# Side-chain swaps in an antibody Fv against a DUF2325 protein

The target was a DUF2325 domain-containing protein from Betaproteobacteria, possibly a single domain of a longer chain.

Target sequence: MAVLIVGGDRISNIRDYLNNHGYQNVNHWAARRNSDCHKVIPKNTKLIVVLTDFLNHGMAKRLRRDASQMGLPVVFSKNSVSDLSYAFERFSHLIH

The site comprised a helical stretch from K61 to S68, a loop and strand from G71 to F76, and the C-terminal region, including helical residues E89 to L94 and the terminal H96. The binder was an antibody Fv whose residues are labelled VH or VL and numbered sequentially along each chain.

Starting Fv: VH: QVQLVESGGGLIQPGGSLRLSCAASGFTFSSYPMSWVRQAPGKGLEWVSVIGGGGKTFYADSVKGRFTISRDNSKNTLYLQMNSLRAEDTAVYYCARIYKTYNTFDYWGQGTLVTVSS VL: QSALTQPPSASGSPGQSVTISCTGTSSDIGDNPYISWYQQHPGKAPKLMIYEVDERPSGVPDRFSGSKSGNTASLTVSGLQAEDEADYYCSSDNGKKPGYVFGGGTKLTVL

Structure prediction before any mutation:
């Protein structure tokens, strides 16, 4: 399955966790610039994870609107395995 | 047009059982988590149970072990099997759809009344 | 008992603004982006008015707005009209496990 990670400078710390939970295709938008807000969500995306430490509010709002048109779950987490694991448990009815 | 239509409510004695149904139309039923939410007469909304598109189920503590949520995706139907009914279970039971992106109840049925009384 | 605390009633005159509060824990409100508000007229099903703290579904007038500060979410109804008289419920997902919580509801009266 494919996941889109939005935010954070690097995601190497969570990539193995995602791979081990069925997300072999991990796309990452670092979201460092306002120009990133016009990126198109890959059509094969099954989950979006927003890393809360980056927070561009305009980009997050546009992202949620685009995700809504595709019917995708959007999960918020800090950039750590422990917080991501917690989010996956909390939202398991949306993800599965 | 999204539609949710509940049925199966009625009058039952304490300790009895009822099965509620919710017929869904106007959307791809299997793609949406579905929920039951109840409202006792003159009271507020209370979440009861949720089932994911993949069939994972979760329950409020007040109904665990007595109620079973299920779905038949081939019939576009959500169910709530209610066993060991108590007077406290008297309520209008709403079927609600969850929109995954916003994790919110975006469409509701009109409800079906369950009355548990001697 | 409601996990989220709302005032039991609120009132305003036509054309005024009314704000309804919803207070919970940090996991249910403060750190939770999945806060929604529902309007319910007597004998009717609830209707989604606000999702994700401050977003409006299509068809909901812009005089309904949401906000959050700390562990308190707020629904503001501006330009109050007679048809706004209803019960209003806040809701969030359970901040720790699959599930949902509702406020106890607020009866809004238009004077």
């Amino acid at each position: 399955m494919a996941v889109l990670i939005v935010g954070g400078d690097r995601i190497s710390n969570i990539r193995d966790y995602l791979n081990n939970h069925g997300y072999q295709n991990v796309n990452h938008w670092a979201a460092r610039r306002n120009s990133d807000c016009h990126k198109v969500i890959p059509k094969n995306t099954k989950l979006i994870v927003v890393l809360t430490d980056f927070l561009n509010h305009g980009m997050a709002k546009r992202l949620r609107r685009d995700a809504s048109q595709m019917g995708l779950p959007v999960v918020f987490s800090k950039n750590s395995v422990s917080d991501l694991s917690y989010a996956f448990e909390r939202f398991s009815h949306l993800i599965h | 047009q999204v539609q949710l239509v509940e049925s199966g409510g009625g009058l039952i004695q304490p300790g009895g059982s009822l099965r509620l149904s919710c017929a869904a139309s106007g959307f791809t039923f299997s793609s949406y988590p579905m929920s039951w939410v109840r409202q006792a007469p003159g009271k507020g909304l209370e979440w009861v149970s949720v089932i994911g598109g993949g069939g994972k189920t979760f329950y409020a503590d007040s109904v665990k072990g007595r109620f079973t949520i299920s779905r038949d995706n081939s019939k576009n139907t959500l169910y709530l099997q209610m066993n060991s009914l108590r007077a406290e279970d008297t309520a209008v039971y709403y079927c609600a759809r969850i929109y995954k992106t916003y994790n919110t109840f975006d469409y509701w049925g009109q409800g079906t009344l369950v009355t548990v009384s001697s | 008992q409601s996990a989220l605390t709302q005032p039991p009633s609120a009132s305003g005159s036509p054309g005024q603004s009314v704000t309804i509060s919803c207070t919970g824990t940090s996991s249910d409100i403060g750190d939770n982006p999945y806060i929604s508000w529902y309007q319910q007229h007597p004998g009717k099903a609830p209707k989604l008015m606000i999702y994700e703290v401050d977003e409006r579904p299509s068809g909901v007038p812009d005089r309904f707005s949401g906000s959050k500060s700390g562990n308190t979410a707020s629904l503001t109804v501006s330009g109050l009209q007679a048809e706004d008289e209803a019960d209003y419920y806040c809701s969030s997902d359970n901040g720790k496990k699959p599930g949902y919580v509702f406020g106890g509801g607020t009866k809004l009266t238009v004077l």

All structures were computer-generated, and effects on binding were predicted from them rather than measured. Each variant was built on and compared with the reference, the best design up to that point.

## 1. VH P33G

VH P33G, in CDR-H1, was predicted to diminish binding sharply. The proline had rested against target L94, whereas the glycine could not be placed with confidence. Removing the ring probably cost both a nonpolar contact and backbone rigidity.

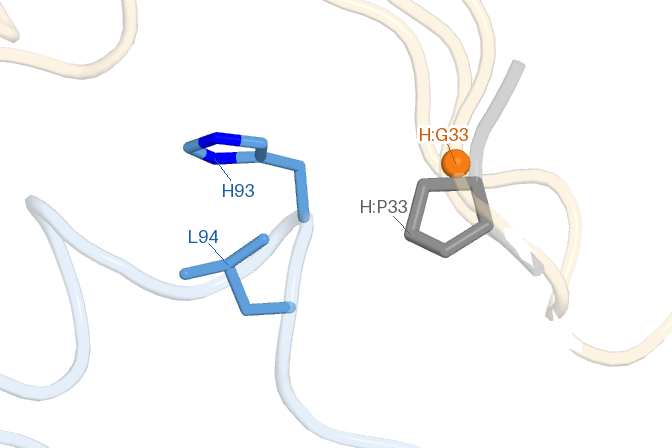
VH P33G near target H93 and L94, with the old side chain gray, the new one orange and target residues blue. Throughout, dashed lines are the polar contacts of just the one model drawn; the text counts only contacts that most of the models share.

## 2. VH Y102S

VH Y102S, in CDR-H3, underperformed in silico. The tyrosine had lain against target S68, but the model found no reliable position for serine. Keeping a hydroxyl apparently did not make up for losing the broad ring.

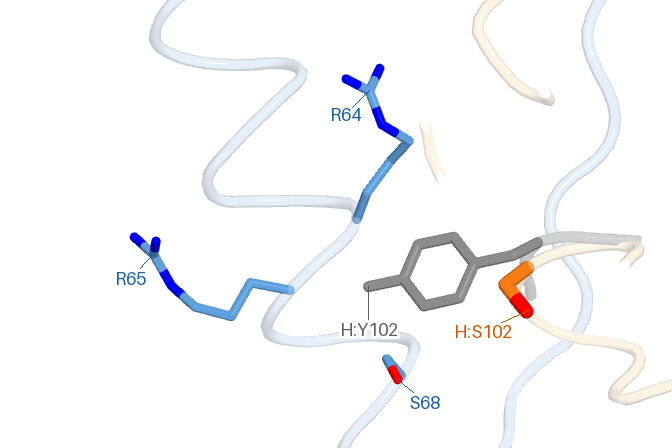
VH Y102S beside target R64, R65 and S68.

## 3. VH K100Y

The CDR-H3 swap VH K100Y left predicted binding essentially unchanged. Tyrosine kept the lysine's packing on target P73 and L94, extended it to G71 and L72, and hydrogen-bonded to the G71 backbone. The added contacts brought no net advantage, and lysine was retained.

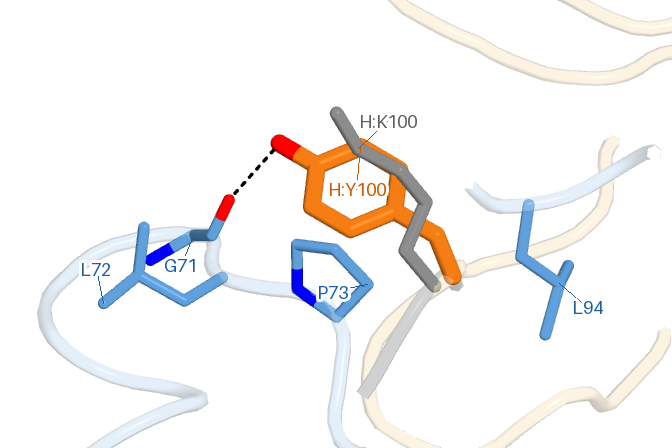
VH K100Y with target G71, L72, P73 and L94.

## 4. VL G95A

VL G95A, in CDR-L3, was predicted to boost binding and became the reference. The glycine's backbone hydrogen bond to target Y86 disappeared, and alanine only grazed R90. Elsewhere, VH K56 gained a hydrogen bond to target S92 and packing on H96. The benefit may have come from these distant contacts or from a less flexible loop.

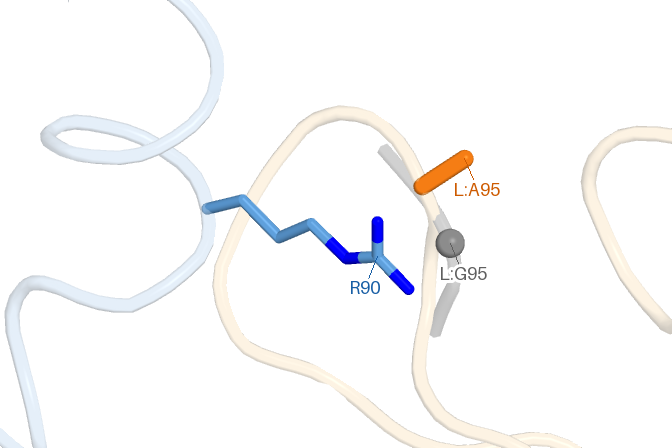
VL G95A next to target R90.

## 5. VH G52S and VL P57A

Together, VH G52S in CDR-H2 and VL P57A in CDR-L2 outperformed the reference in silico, and both were carried forward. Glycine had only brushed target H93 and H96, whereas serine packed on H93 and hydrogen-bonded to the H96 backbone. VL position 57 made no lasting target contact in either form.

VH N103 also gained a hydrogen bond to target H93, while VH P33 lost its packing on H93 and VL P33 its packing on F76. The serine offered the more visible explanation, but neither swap was tested alone.

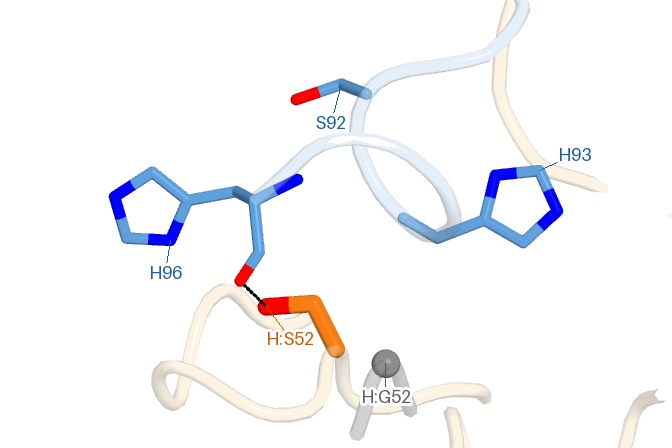
VH G52S with target S92, H93 and H96.

## 6. VL D93P

By the model, VL D93P in CDR-L3 was about as likely to bind as the reference, and it was not adopted. The aspartate's salt bridge with target R90 gave way to a marginal contact, and VH N103 lost its bond to H93. New contacts may have compensated: VL P33 packed on target F76, VL Y100 packed on H93, and the VL A95 backbone bonded to Y86.

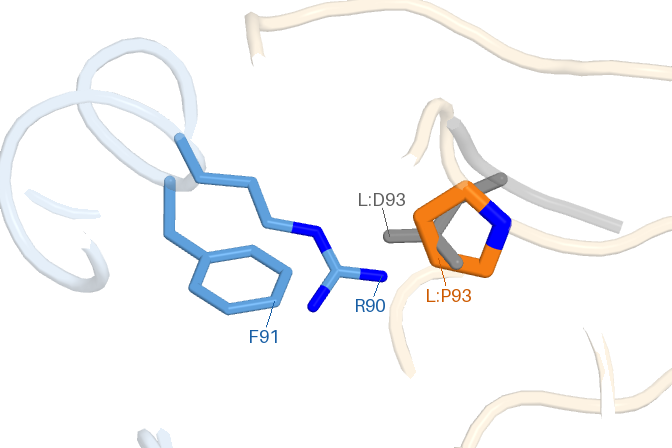
VL D93P near target R90 and F91.

## 7. VH N103S

VH N103S, in CDR-H3, was predicted to destabilize the complex substantially. Asparagine had hydrogen-bonded to target H93 and packed on L94, and the shorter serine scarcely reached either. VH K100 also lost contact with L94. A new bond from VH Y102 to the target R64 backbone and packing of VL Y100 on H93 did not offset this, suggesting that the amide's reach mattered.

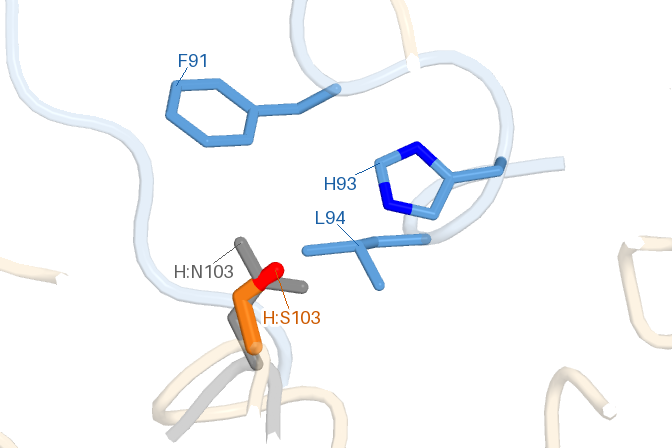
VH N103S with target F91, H93 and L94.

## 8. VH Y102F

VH Y102F performed on a par with the reference in silico, so tyrosine stayed. The tyrosine had packed on target R64 and S68. Phenylalanine kept only the S68 contact, while VL Y100 gained packing on H93. Taken with the serine variant, this suggested that the ring mattered more than the hydroxyl.

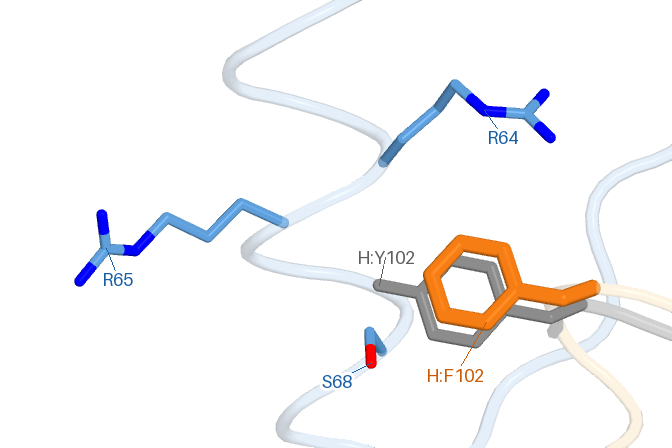
VH Y102F beside target R64, R65 and S68.

## 9. VL N32S

VL N32S, in CDR-L1, was expected to hurt binding. Asparagine and serine both made only glancing contact with target R90, so the contacts did not explain the result.

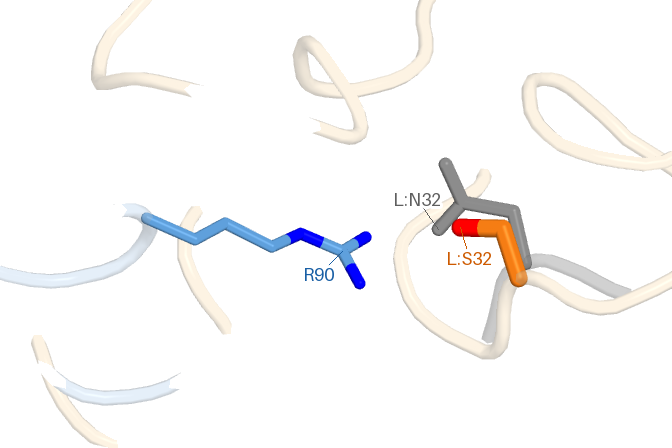
VL N32S next to target R90.

## 10. VL D93E

With VL D93E, the Fv was less likely to bind, by the model. Glutamate preserved the salt bridge with target R90, but VH K56 lost its packing on H96. Since proline had been tolerated here, charge alone did not account for the pattern. The longer side chain may have shifted how the Fv sat.

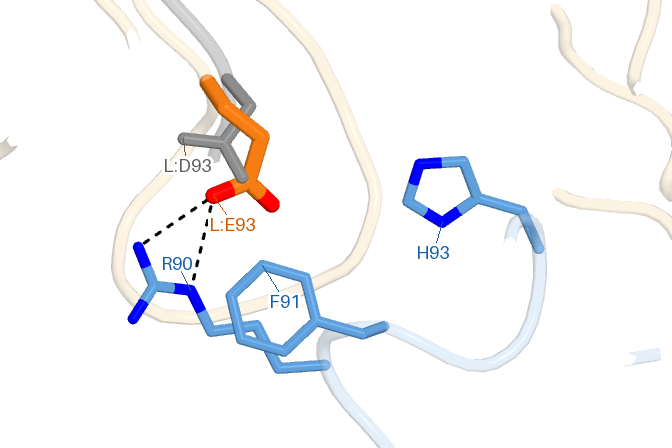
VL D93E with target R90, F91 and H93.

## 11. VH F58R

VH F58R, in CDR-H2, made no appreciable difference to predicted binding and was not kept. The ring's packing on target S92 and H93 was replaced by arginine hydrogen bonds to S92 and the E89 backbone. The Fv gained contacts with target S92, F76 and Y86 elsewhere, but VH N103 lost its bond to H93, and VL N94 and P98 lost their hold on R90. These changes seemed to cancel.

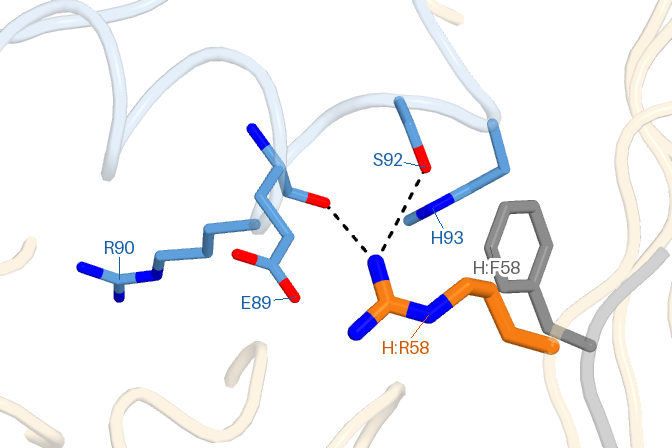
VH F58R with target E89, R90, S92 and H93.

## 12. VL A95I and VL K96R

The CDR-L3 pair VL A95I and VL K96R was predicted to be neutral, and neither swap was carried forward. Isoleucine packed on target R90, which alanine had only skimmed, but the VL N94 backbone lost its bond to that arginine. Position 96 remained peripheral, near target E89 and R90. One R90 contact appeared to have been traded for another.

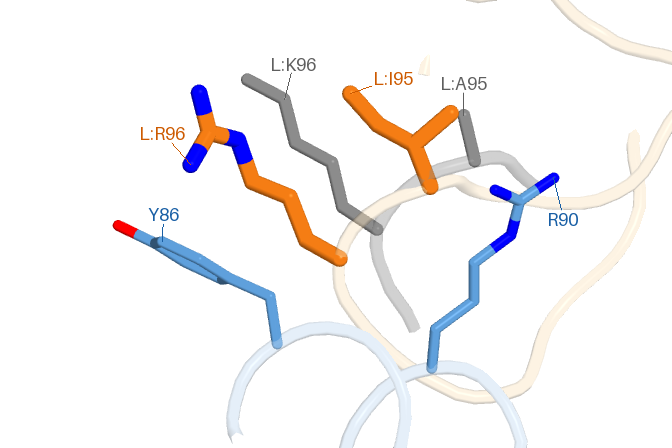
VL A95I and VL K96R near target Y86 and R90.

## 13. VH K100F

VH K100F was predicted to diminish binding. Like the earlier tyrosine, phenylalanine added packing on target G71 and L72 to that on P73 and L94, but it had no hydroxyl to bond with the G71 backbone. VH S52, G54 and K56 also lost contacts with target H96. The position may prefer a polar tip, although the two aromatic swaps were made on different references.

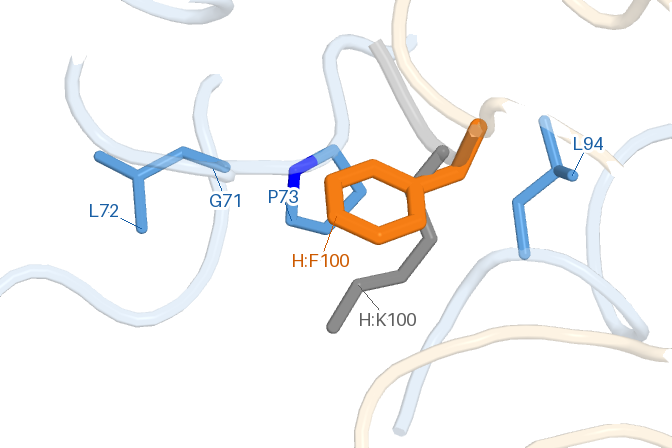
VH K100F with target G71, L72, P73 and L94.

## 14. VH K56R and VL P98R

Combining VH K56R in CDR-H2 with VL P98R in CDR-L3 was expected to hurt binding severely. VH K56 had bonded to target S92 and packed on H96, whereas arginine only brushed S92. VL P98 had packed on target R90 and H93. Its replacement kept R90, left H93, and engaged E89 through packing, a salt bridge and a hydrogen bond to the backbone.

The bonds from VH N103 to target H93 and from VL N94 to R90 were also lost, though other contacts formed with F76, Y86 and H93. The new salt bridge did not rescue the variant, and the loss could not be assigned to either swap.

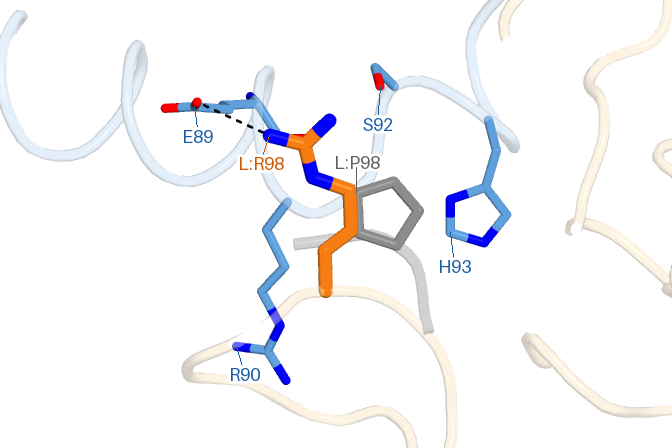
VL P98R with target E89, R90, S92 and H93.

## 15. VL Y100N

VL Y100N, in CDR-L3, underperformed by a wide margin in silico. The tyrosine had hydrogen-bonded to target H93, while the placement of asparagine was uncertain. Although polar, asparagine probably lacked the length and bulk to fill the same role.

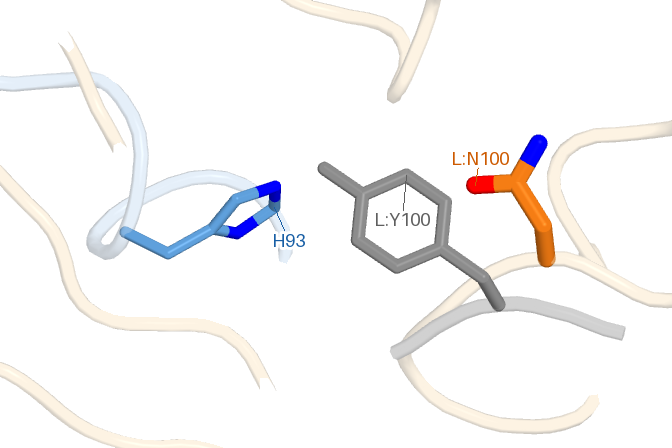
VL Y100N next to target H93.

## 16. VH Y99Q

VH Y99Q, in CDR-H3, was predicted to stabilize the complex and became the reference. Tyrosine had packed on target S68 and bonded to its backbone, whereas glutamine hydrogen-bonded to the S68 side chain. VH T101 gained a bond to the S68 backbone, and VH K100 lost its packing on L94. The slimmer, flexible amide may have allowed better polar pairing around this serine.

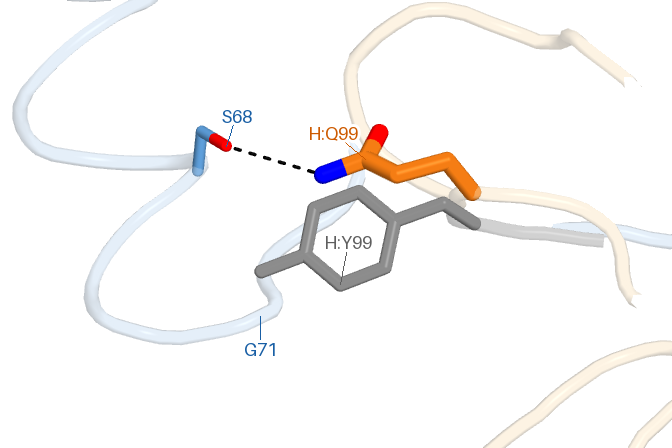
VH Y99Q near target S68 and G71.

## 17. VH Y102G and VL K97R

VH Y102G, paired with VL K97R in CDR-L3, made the Fv much less likely to bind, by the model. The tyrosine's packing on target R64 and S68 vanished, and glycine made no stable contact. VH T101 lost its packing on R64, VH S52 its packing on H96, and VH K56 its bond to S92. VL position 97 stayed at the fringe of target E89 and R90. Ring loss was the likelier cause, in line with Y102S, but the swaps were not separated.

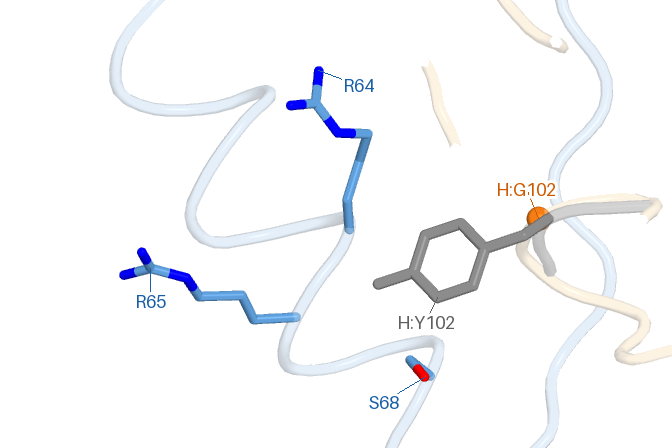
VH Y102G beside target R64, R65 and S68.

## Final design

The best design was variant 16, carrying VH G52S, VH Y99Q, VL P57A and VL G95A. It far outperformed the starting Fv in silico, and its interface was modelled with moderate confidence.

Final Fv: VH: QVQLVESGGGLIQPGGSLRLSCAASGFTFSSYPMSWVRQAPGKGLEWVSVISGGGKTFYADSVKGRFTISRDNSKNTLYLQMNSLRAEDTAVYYCARIQKTYNTFDYWGQGTLVTVSS VL: QSALTQPPSASGSPGQSVTISCTGTSSDIGDNPYISWYQQHPGKAPKLMIYEVDERASGVPDRFSGSKSGNTASLTVSGLQAEDEADYYCSSDNAKKPGYVFGGGTKLTVL

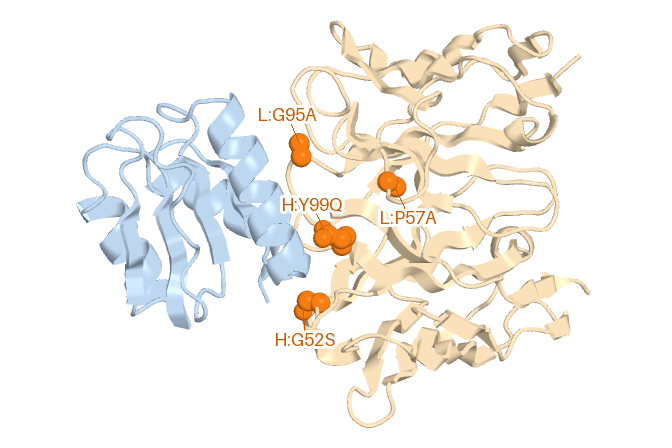
The final complex, with the target pale blue, the binder pale orange and side chains that differ from the start shown as orange spheres.

## What the predictions favored

Around target H93 and L94, the predictions favored proline at VH 33, asparagine at VH 103 and tyrosine at VL 100. Smaller residues at each were expected to hurt greatly. Toward target S92 and H96, the best design used VH S52, the G54 backbone and K56, although the serine was introduced only as part of a pair.

At target R64 and S68, the model favored an aromatic ring at VH 102 and glutamine at VH 99, with VH T101 bonding to the target backbone. Beside target P73, VH 100 accepted lysine or tyrosine better than phenylalanine.

Target R90 was held by VL N32, D93, N94 and P98, with alanine preferred to glycine at nearby VL 95. The VL D93 salt bridge appeared replaceable, whereas those from VL E52 to target R64 and VL E55 to K61 were never tested.

The predictions argued against shrinking the main contact residues, against VL N32S and VL D93E, and against the paired arginines at VH 56 and VL 98. Extra contacts from a bulkier side chain did not by themselves improve predicted binding.